Side-chain swaps in a nanobody directed at a DUF5678 domain

The target was a DUF5678 domain-containing protein from a Cloacimonadota bacterium.

Target sequence: MEPSCEKFLRSIEDTKWVIQNLDSIKKKFKGKFIAVLNRKVIAHHKNIESLMSEVESKFPDDVEFITTEFIGLKEIKVIL

Starting nanobody, numbered sequentially along the chain: EVQLVESGGGLVQAGGSLRLSCVASGITFNSEKLAWYRQPPGNERDWVATILGPYTGYADSVKGRFTVSRDNAKNTLYLQMNSLEPEDTATYYCWDNRYAIWGQGTLVTVSS

The two are predicted to dock like this:
């Protein structure tokens, strides 16, 4: 398996982890952007530019494989 | 500034097909990690599909029925949904990982 394929699959698992743990993540990081790697929040900031600057500094070659999420203060409402 | 706009939702009978589109403005969808999520009525968001370069990934519940693709010339992300089932009823959201931003969503209703 190519290294990029492995990194992609890891990023998918990190996405699933965020969904599975959203209640606890909301309690700690509401109103923030988070970056997730290997089922851990590795950075968090109130603005995306600061978050991405930190992620690029730590993982300059792999930024696109690192899962990001904005942790909103309110749930998305269903629109019919 | 930066916006994602989903479209293509609607009412369809079970077994039918729809193609969703997500157009970006203020950014270019070049090699970015892009995804589709959905939120069924009264439930939490679920991951549907992700595309990054040559790689695609799908939730087990849609694998083989849904195809994610993109057209960089049109700055557009697509979700082709075939063999739709009532449990696919949800608001579908486009996601850009670089900006951690959602669109406003497009509603898909699948009737039996």

All structures here were computed, so every effect on binding should be read as a prediction and not a measurement.

1. The starting binder served as the first template, the best design so far, and received Thr56→Leu in CDR2 and Tyr99→Arg in CDR3. Thr56 had grazed target Phe8, and Tyr99 had brushed target Phe33 and Ile48. The pair likely made the binder far looser than the template. No reliable binding pose emerged, and such faint original contacts did not explain why.

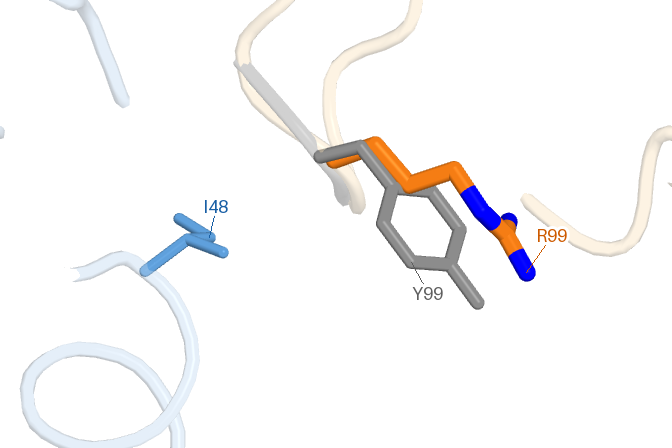
Tyr99→Arg near target Ile48, overlaid on the template's pose, with the old side chain gray, the new one orange and target residues blue. Only one of the repeated predictions is pictured each time, with dashes for its possible hydrogen bonds; the text follows the consensus of the predictions, so the two can differ.

2. Tyr55→Met and Gly57→Ile both altered CDR2. Tyr55 had rested against target Ser4, Cys5 and Phe8, hydrogen-bonding to Glu2 and the Cys5 backbone, while Gly57 had only skimmed Phe8. Predicted binding showed a large loss relative to the template. The placement became uncertain, perhaps because methionine lacked the hydroxyl or because isoleucine crowded a spot that had held no side chain.

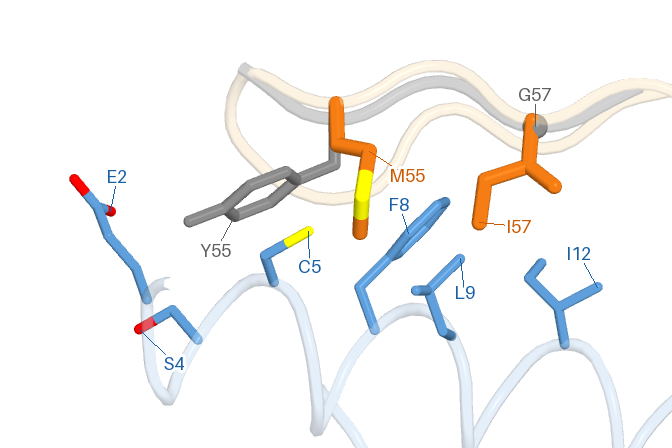
Tyr55→Met and Gly57→Ile, overlaid on the template's pose, with target Glu2, Cys5, Phe8 and Ile12.

3. This step combined Lys33→Leu, Leu52→Met, Tyr55→Arg and Gly57→Phe. Lys33 in CDR1 had hydrogen-bonded to target Thr67, and Leu52 had nestled against target Phe8, Glu64 and Phe65, which placed it on the same Phe8 ring as Tyr55 and Gly57. Put simply, the modelled binder stuck much less tightly. It found no dependable pose. Leucine could not supply the lysine's hydrogen bond, but no swap could be singled out.

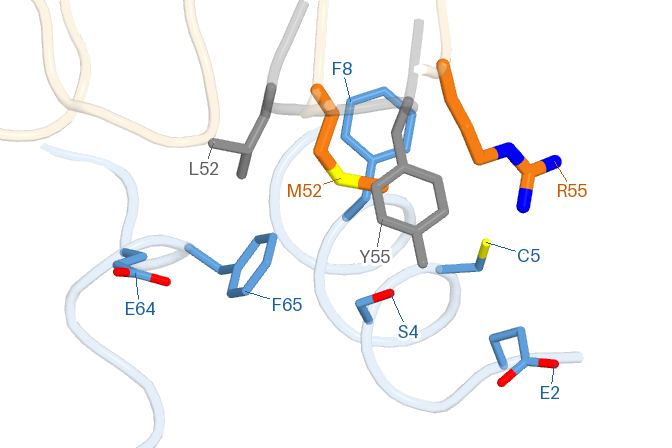
Tyr55→Arg and Leu52→Met with target Glu2, Cys5, Phe8, Glu64 and Phe65.

4. Tyr99→Arg was tried alone, replacing the ring at the fringe of target Phe33 and Ile48. Predicted affinity stayed about where it was, and the template was retained. The arginine remained just as peripheral. Elsewhere, target Glu64 gained contacts with binder Glu32 and Arg98 but lost Leu52. This tolerance suggested that the loss in step 1 arose from Thr56→Leu or from the pairing.

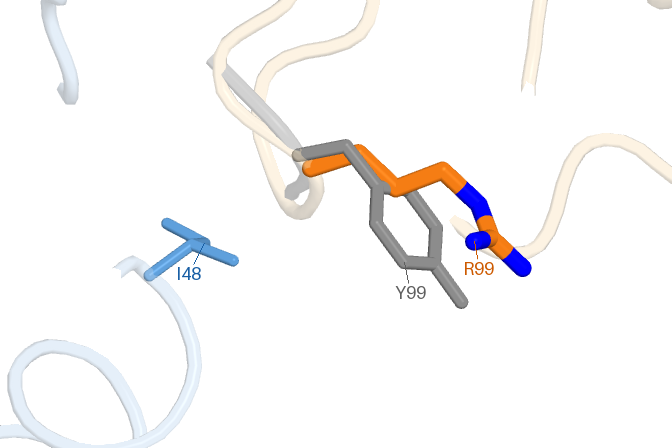
Tyr99→Arg beside target Ile48.

5. Leu52→Tyr put an aromatic ring where leucine had met target Phe8, Glu64 and Phe65. The swap likely made the binder looser than the template. Tyrosine still lay against both phenylalanines, but its packing with Glu64 gave way to a hydrogen bond. That bond, probably in competition with water, apparently did not make up for the fit of the smaller leucine.

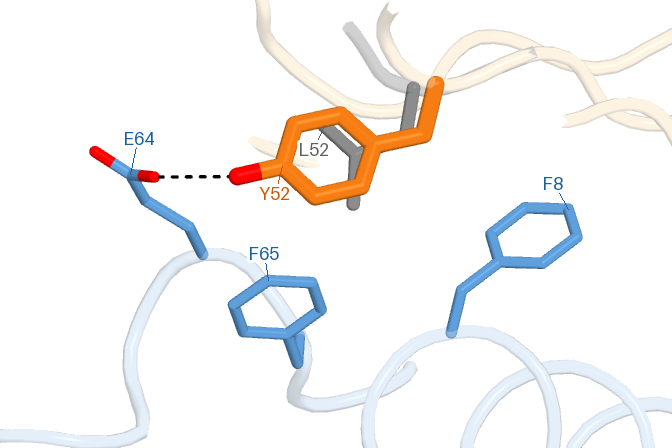
Leu52→Tyr with target Phe8, Glu64 and Phe65.

6. Leu52→Tyr was joined by Asn97→Ser, Arg98→Lys and Tyr99→Leu. Leu52 had adjoined target Phe8, Glu64 and Phe65, while Asn97 had hydrogen-bonded to the backbone of target Ile66 and in several ways to Thr68. Arg98 and Tyr99 had made only glancing contacts around target Ile48. The computed result was a large loss of binding, with no settled pose. Shortening Asn97 plausibly added to the cost already seen for Tyr52.

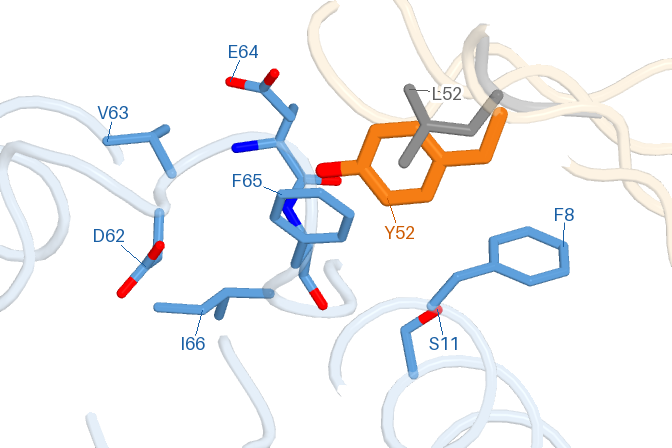
Leu52→Tyr, overlaid on the template's pose, among target Phe8, Glu64, Phe65 and Ile66.

7. The swaps were Thr50→Leu, Thr56→Val, Trp95→Tyr and Ala100→His. Thr50 had sat against target Phe8 and Ile12, Thr56 at the edge of Phe8, Trp95 against target Glu69, and Ala100 against target Phe33 and Glu69. In short, the variant was predicted to hold on far less tightly. Its position could not be established. Larger residues at the close-fitting positions 50 and 100 may have propped the surfaces apart.

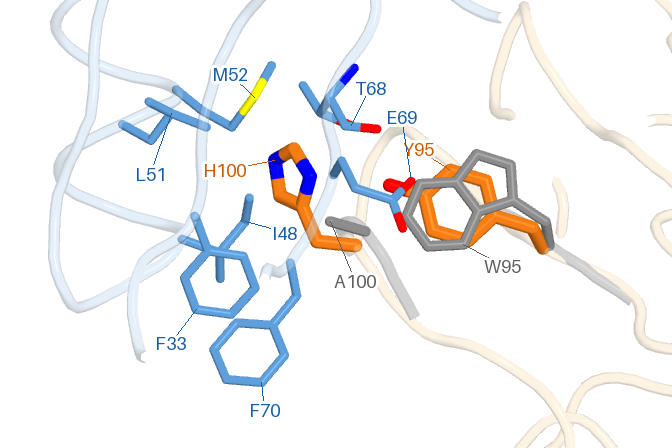
Ala100→His and Trp95→Tyr, overlaid on the template's pose, with target Phe33, Ile48, Thr68 and Glu69.

8. Tyr55→Phe came with Arg98→Gly. The tyrosine had covered target Ser4, Cys5 and Phe8 and hydrogen-bonded to Glu2, whereas the arginine had scarcely reached target Ile48 and Met52. Modelled affinity fell sharply, and no trustworthy pose remained. The missing hydroxyl could have mattered, as could a glycine making CDR3 more flexible right beside Asn97.

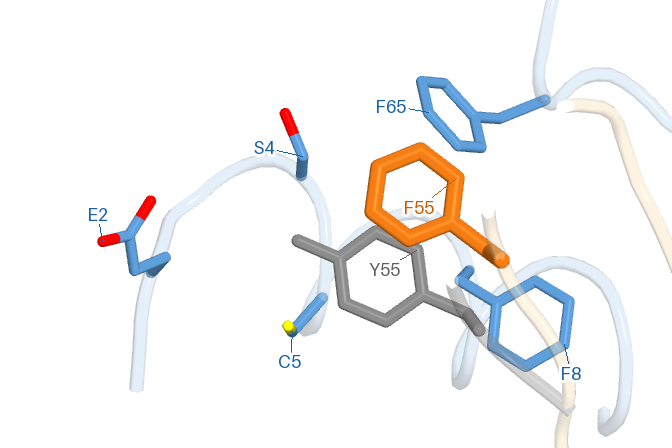
Tyr55→Phe with target Glu2, Ser4, Cys5 and Phe8.

9. Gly57→Ala added a methyl group where the binder had only skimmed target Phe8. It likely made the binder tighter, and this variant became the template. Ala57 now fitted against target Phe8 and Ile12, suggesting that it filled a small hydrophobic gap. Elsewhere, binder Arg45 lost its salt bridge to target Glu69, while binder Glu44 no longer lay near the like charge of target Asp23.

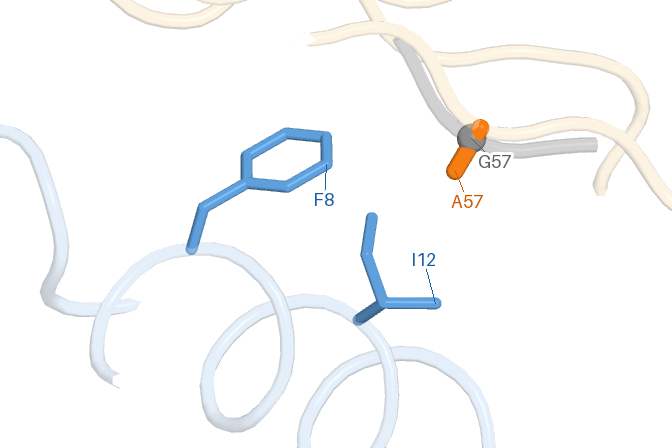
Gly57→Ala with target Phe8 and Ile12.

10. Asn97→Arg and Arg98→Tyr were made on the Ala57 template. Asn97 had been hydrogen-bonded to target Ile66 and Thr68, and Arg98 had lightly brushed target Met52. Binding was predicted to suffer a large loss. The model offered no clear pose. A long, charged arginine probably could not reproduce the short amide's bonds to the target backbone, although the tyrosine may also have contributed.

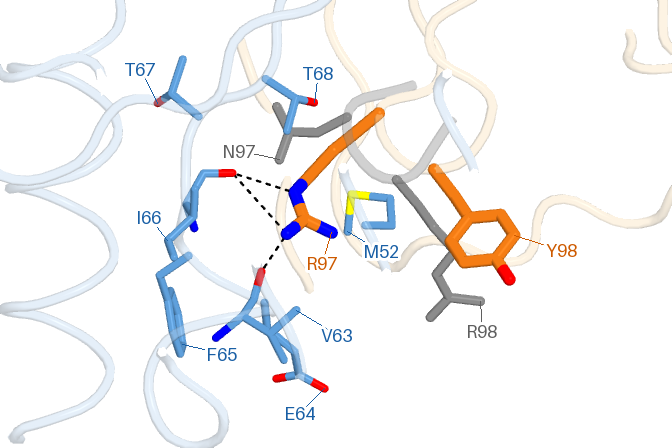
Asn97→Arg and Arg98→Tyr with target Met52, Glu64, Ile66 and Thr68.

11. Tyr55→Leu and Asn97→Asp replaced the ring beside target Ser4, Cys5 and Phe8 and the amide bonded to target Ile66 and Thr68. Put simply, the pair was expected to make the binder stick much less tightly. The pose shifted, leaving Leu55 with only Phe8. Asp97 hydrogen-bonded to target Thr15 and sat near the like-charged Glu69. Lacking a side-chain hydrogen-bond donor, aspartate presumably could not engage backbone carbonyls as asparagine could.

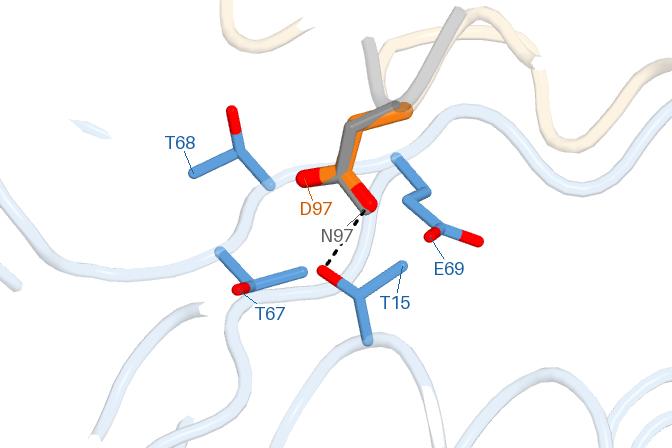
Asn97→Asp, with the earlier binder overlaid on the new pose, near target Thr15, Thr68 and Glu69.

12. Ala57→Leu and Ala100→Gly enlarged one alanine and trimmed another. The first had contacted target Phe8 and Ile12, the second target Phe33 and Ile48. Computed affinity dropped steeply, and the binder had no well-defined placement. Leucine may have overfilled a gap suited to a methyl group, while glycine removed a small hydrophobic contact.

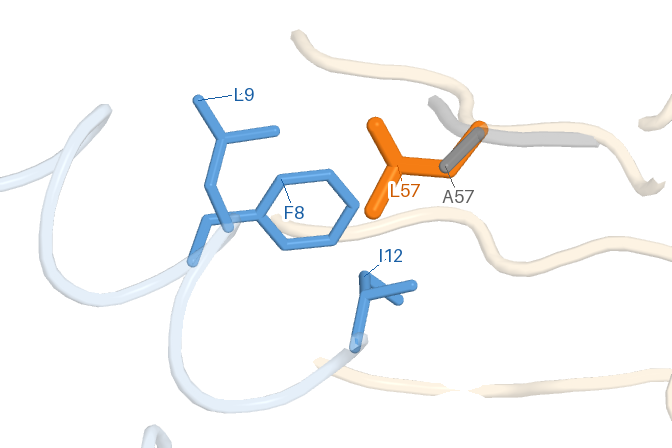
Ala57→Leu, overlaid on the template's pose, with target Phe8, Leu9 and Ile12.

13. Phe29→Ser and Glu32→Asp changed CDR1 residues that had no persistent contact with the target. Together they likely made the binder tighter, and both passed into the template. Neither new residue engaged the target steadily, although the salt bridge from binder Arg45 to target Glu69 returned. Direct contacts at the swapped positions did not explain the gain, which may have reflected a change in loop shape.

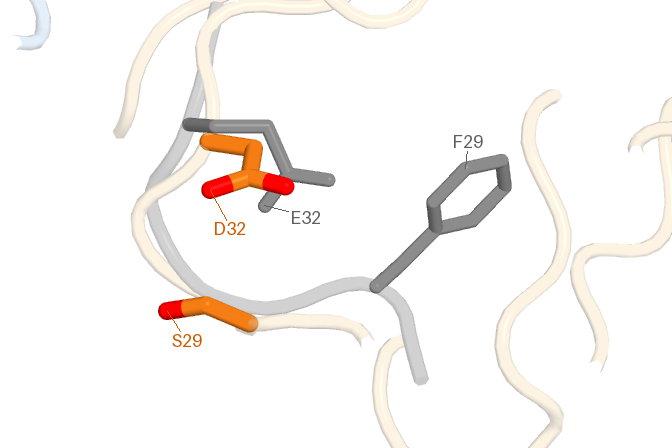
Glu32→Asp and Phe29→Ser, with no target residue close enough to be drawn.

14. This step brought Asn30→Ser, Lys33→Arg, Leu34→Arg and Tyr55→Leu. Lys33 had hydrogen-bonded to target Ser11 and Thr67, Tyr55 had lain along target Ser4, Cys5 and Phe8, and the other two had no lasting contact. The modelled result was a gain in binding, and all these swaps entered the template. In a shifted pose, Arg33 lay against target Phe8, Ser11 and Glu64 and hydrogen-bonded to Glu64 and Thr67. Binder Asn97 also reached Glu64, though the Arg45 salt bridge was lost. Leu55 kept only Phe8, while Ser30 and Arg34 stayed out of contact. Arginine's broad guanidinium group plausibly helped, but its share was not isolated. Tyr55 was evidently dispensable in this setting.

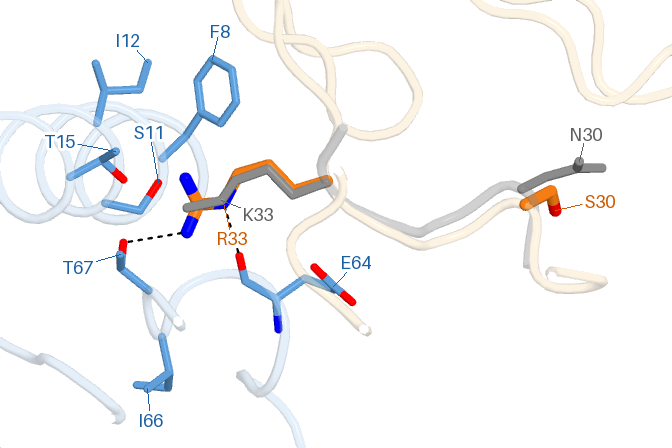
Lys33→Arg and Asn30→Ser with target Phe8, Ser11, Glu64 and Thr67.

15. Ile51→Val and Arg98→Ile were applied next. Ile51 had grazed target Phe8, while Arg98 by now rested on target Met52 and formed a salt bridge with Glu56. In short, the predicted grip became much weaker. Val51 made no steady contact, and Ile98 only brushed target Ile48, Met52 and Thr68. Binder Arg33 and Asn97 also lost contacts with target Glu64. Losing the salt bridge and unsettling this network was a plausible cause.

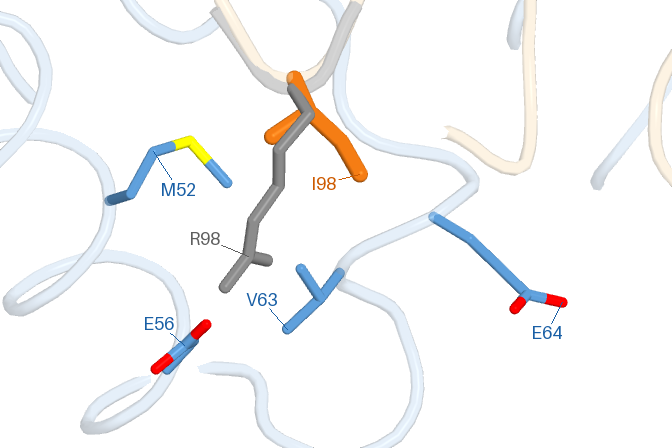
Arg98→Ile with target Met52, Glu56, Val63 and Glu64.

16. Leu52→Tyr, Thr56→Ser, Asn97→Gln and Tyr99→Phe were combined. Leu52 had touched target Phe8, Glu64 and Phe65, and Asn97 had bonded to target Glu64, Ile66 and Thr68, with Thr56 and Tyr99 at the margins. Predicted affinity fell far. The binder moved, and Gln97 bonded to the backbone of target Val63 and Ile66, losing Glu64 and Thr68. Tyr52 kept the same neighbours, but binder Arg33 left target Phe8 and Ser11. Glutamine's extra methylene may have put the amide out of register.

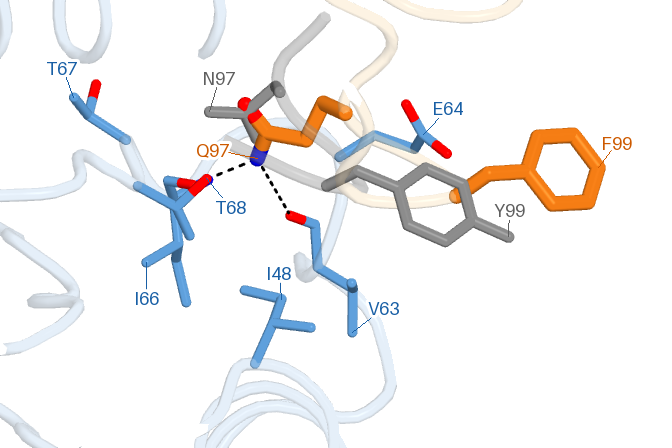
Asn97→Gln and Tyr99→Phe with target Ile48, Val63, Ile66 and Thr68.

17. Asp32→Asn and Ala57→Val replaced residues that had, respectively, skirted target Glu64 and pressed against target Phe8. They likely made the binder far looser than the template. No convincing pose was found. Valine may have been too bulky, in keeping with the variants carrying Ile, Phe or Leu there, although none of those swaps was tested alone.

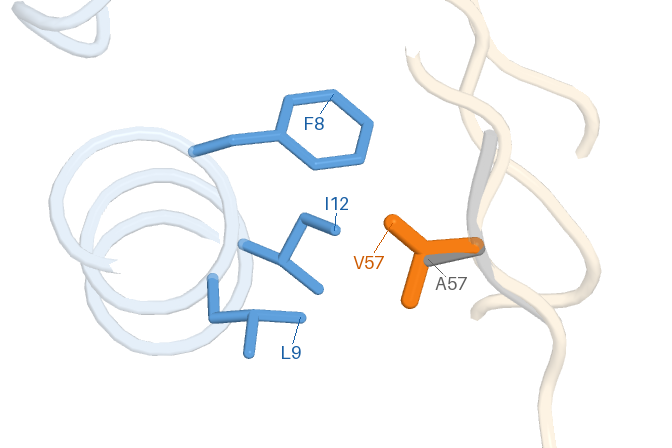
Ala57→Val, overlaid on the template's pose, with target Phe8, Leu9 and Ile12.

18. Asn97→Ser alone shortened the residue bonded to target Glu64, Ile66 and Thr68. The computed result was a large loss of binding. Ser97 kept only the hydrogen bond from its own backbone to Thr68. The pose shifted, drawing binder Arg33 off target Phe8 and Ser11 and bringing binder Asp32 near the like-charged Glu64. Serine seemed too short to sustain the amide's network.

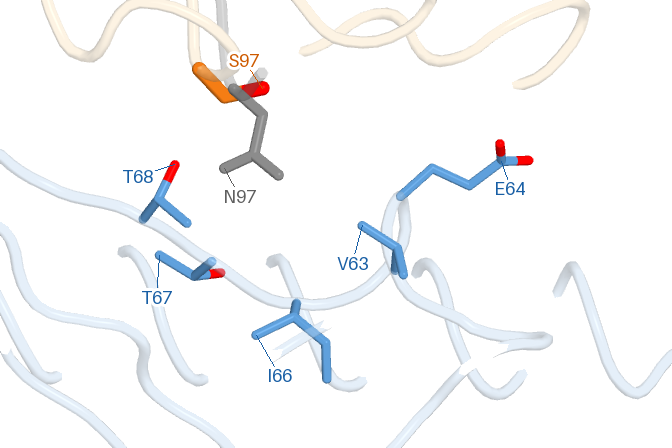
Asn97→Ser with target Glu64, Ile66, Thr67 and Thr68.

19. Asn97→Phe put a nonpolar ring in place of the amide that linked target Glu64, Ile66 and Thr68. Put simply, the binder was predicted to stick far less tightly. In an altered pose, Phe97 leaned on target Thr67 and retained only its backbone bond to Thr68, while binder Arg33 moved toward target Phe65 and Ile66. Hydrophobic contact apparently could not replace directional hydrogen bonds.

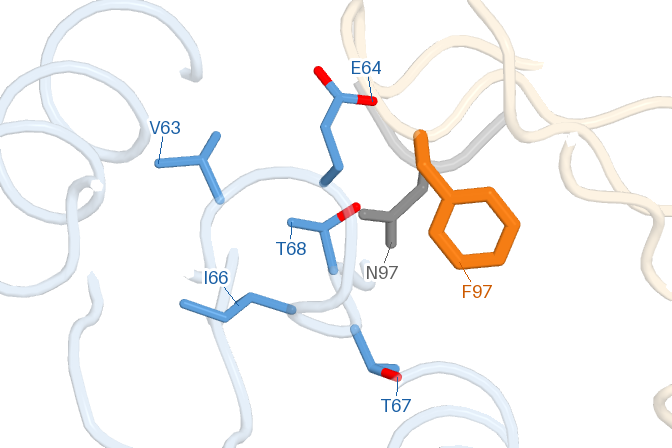
Asn97→Phe with target Glu64, Ile66, Thr67 and Thr68.

The best design was the template from step 14, predicted to bind far better than the start and with a confidently modelled interface. It carried Phe29→Ser, Asn30→Ser, Glu32→Asp, Lys33→Arg, Leu34→Arg, Tyr55→Leu and Gly57→Ala.

Final sequence: EVQLVESGGGLVQAGGSLRLSCVASGITSSSDRRAWYRQPPGNERDWVATILGPLTAYADSVKGRFTVSRDNAKNTLYLQMNSLEPEDTATYYCWDNRYAIWGQGTLVTVSS

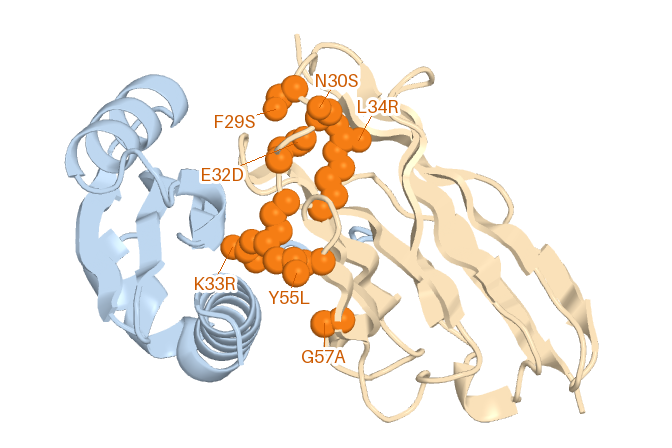
The whole final complex, with the target pale blue, the binder pale orange and side chains that differ from the start as orange spheres.

The predictions favored a binder that served two kinds of surface. The target's helical face, from Phe8 to Ile19, suited close, largely nonpolar packing. Binder Thr50, Leu52, Leu55 and Ala57 gathered around Phe8, while framework Tyr37 and Trp47 covered target Ile12, Thr15, Lys16 and Ile19. Leucine was preferred to tyrosine at position 52, and alanine to glycine at 57.

The target stretch from Glu64 to Glu69 called for well-placed hydrogen bonds, above all from binder Asn97. Arg33 linked this stretch to the helix, Arg98 paired with target Glu56, the small Ala100 fitted against target Phe33, and Trp102 bonded to target Glu69. The models argued most clearly against replacing Asn97. On less direct evidence from combined swaps, they also disfavored anything larger than alanine at 57, removal of Arg98, and resizing Ala100.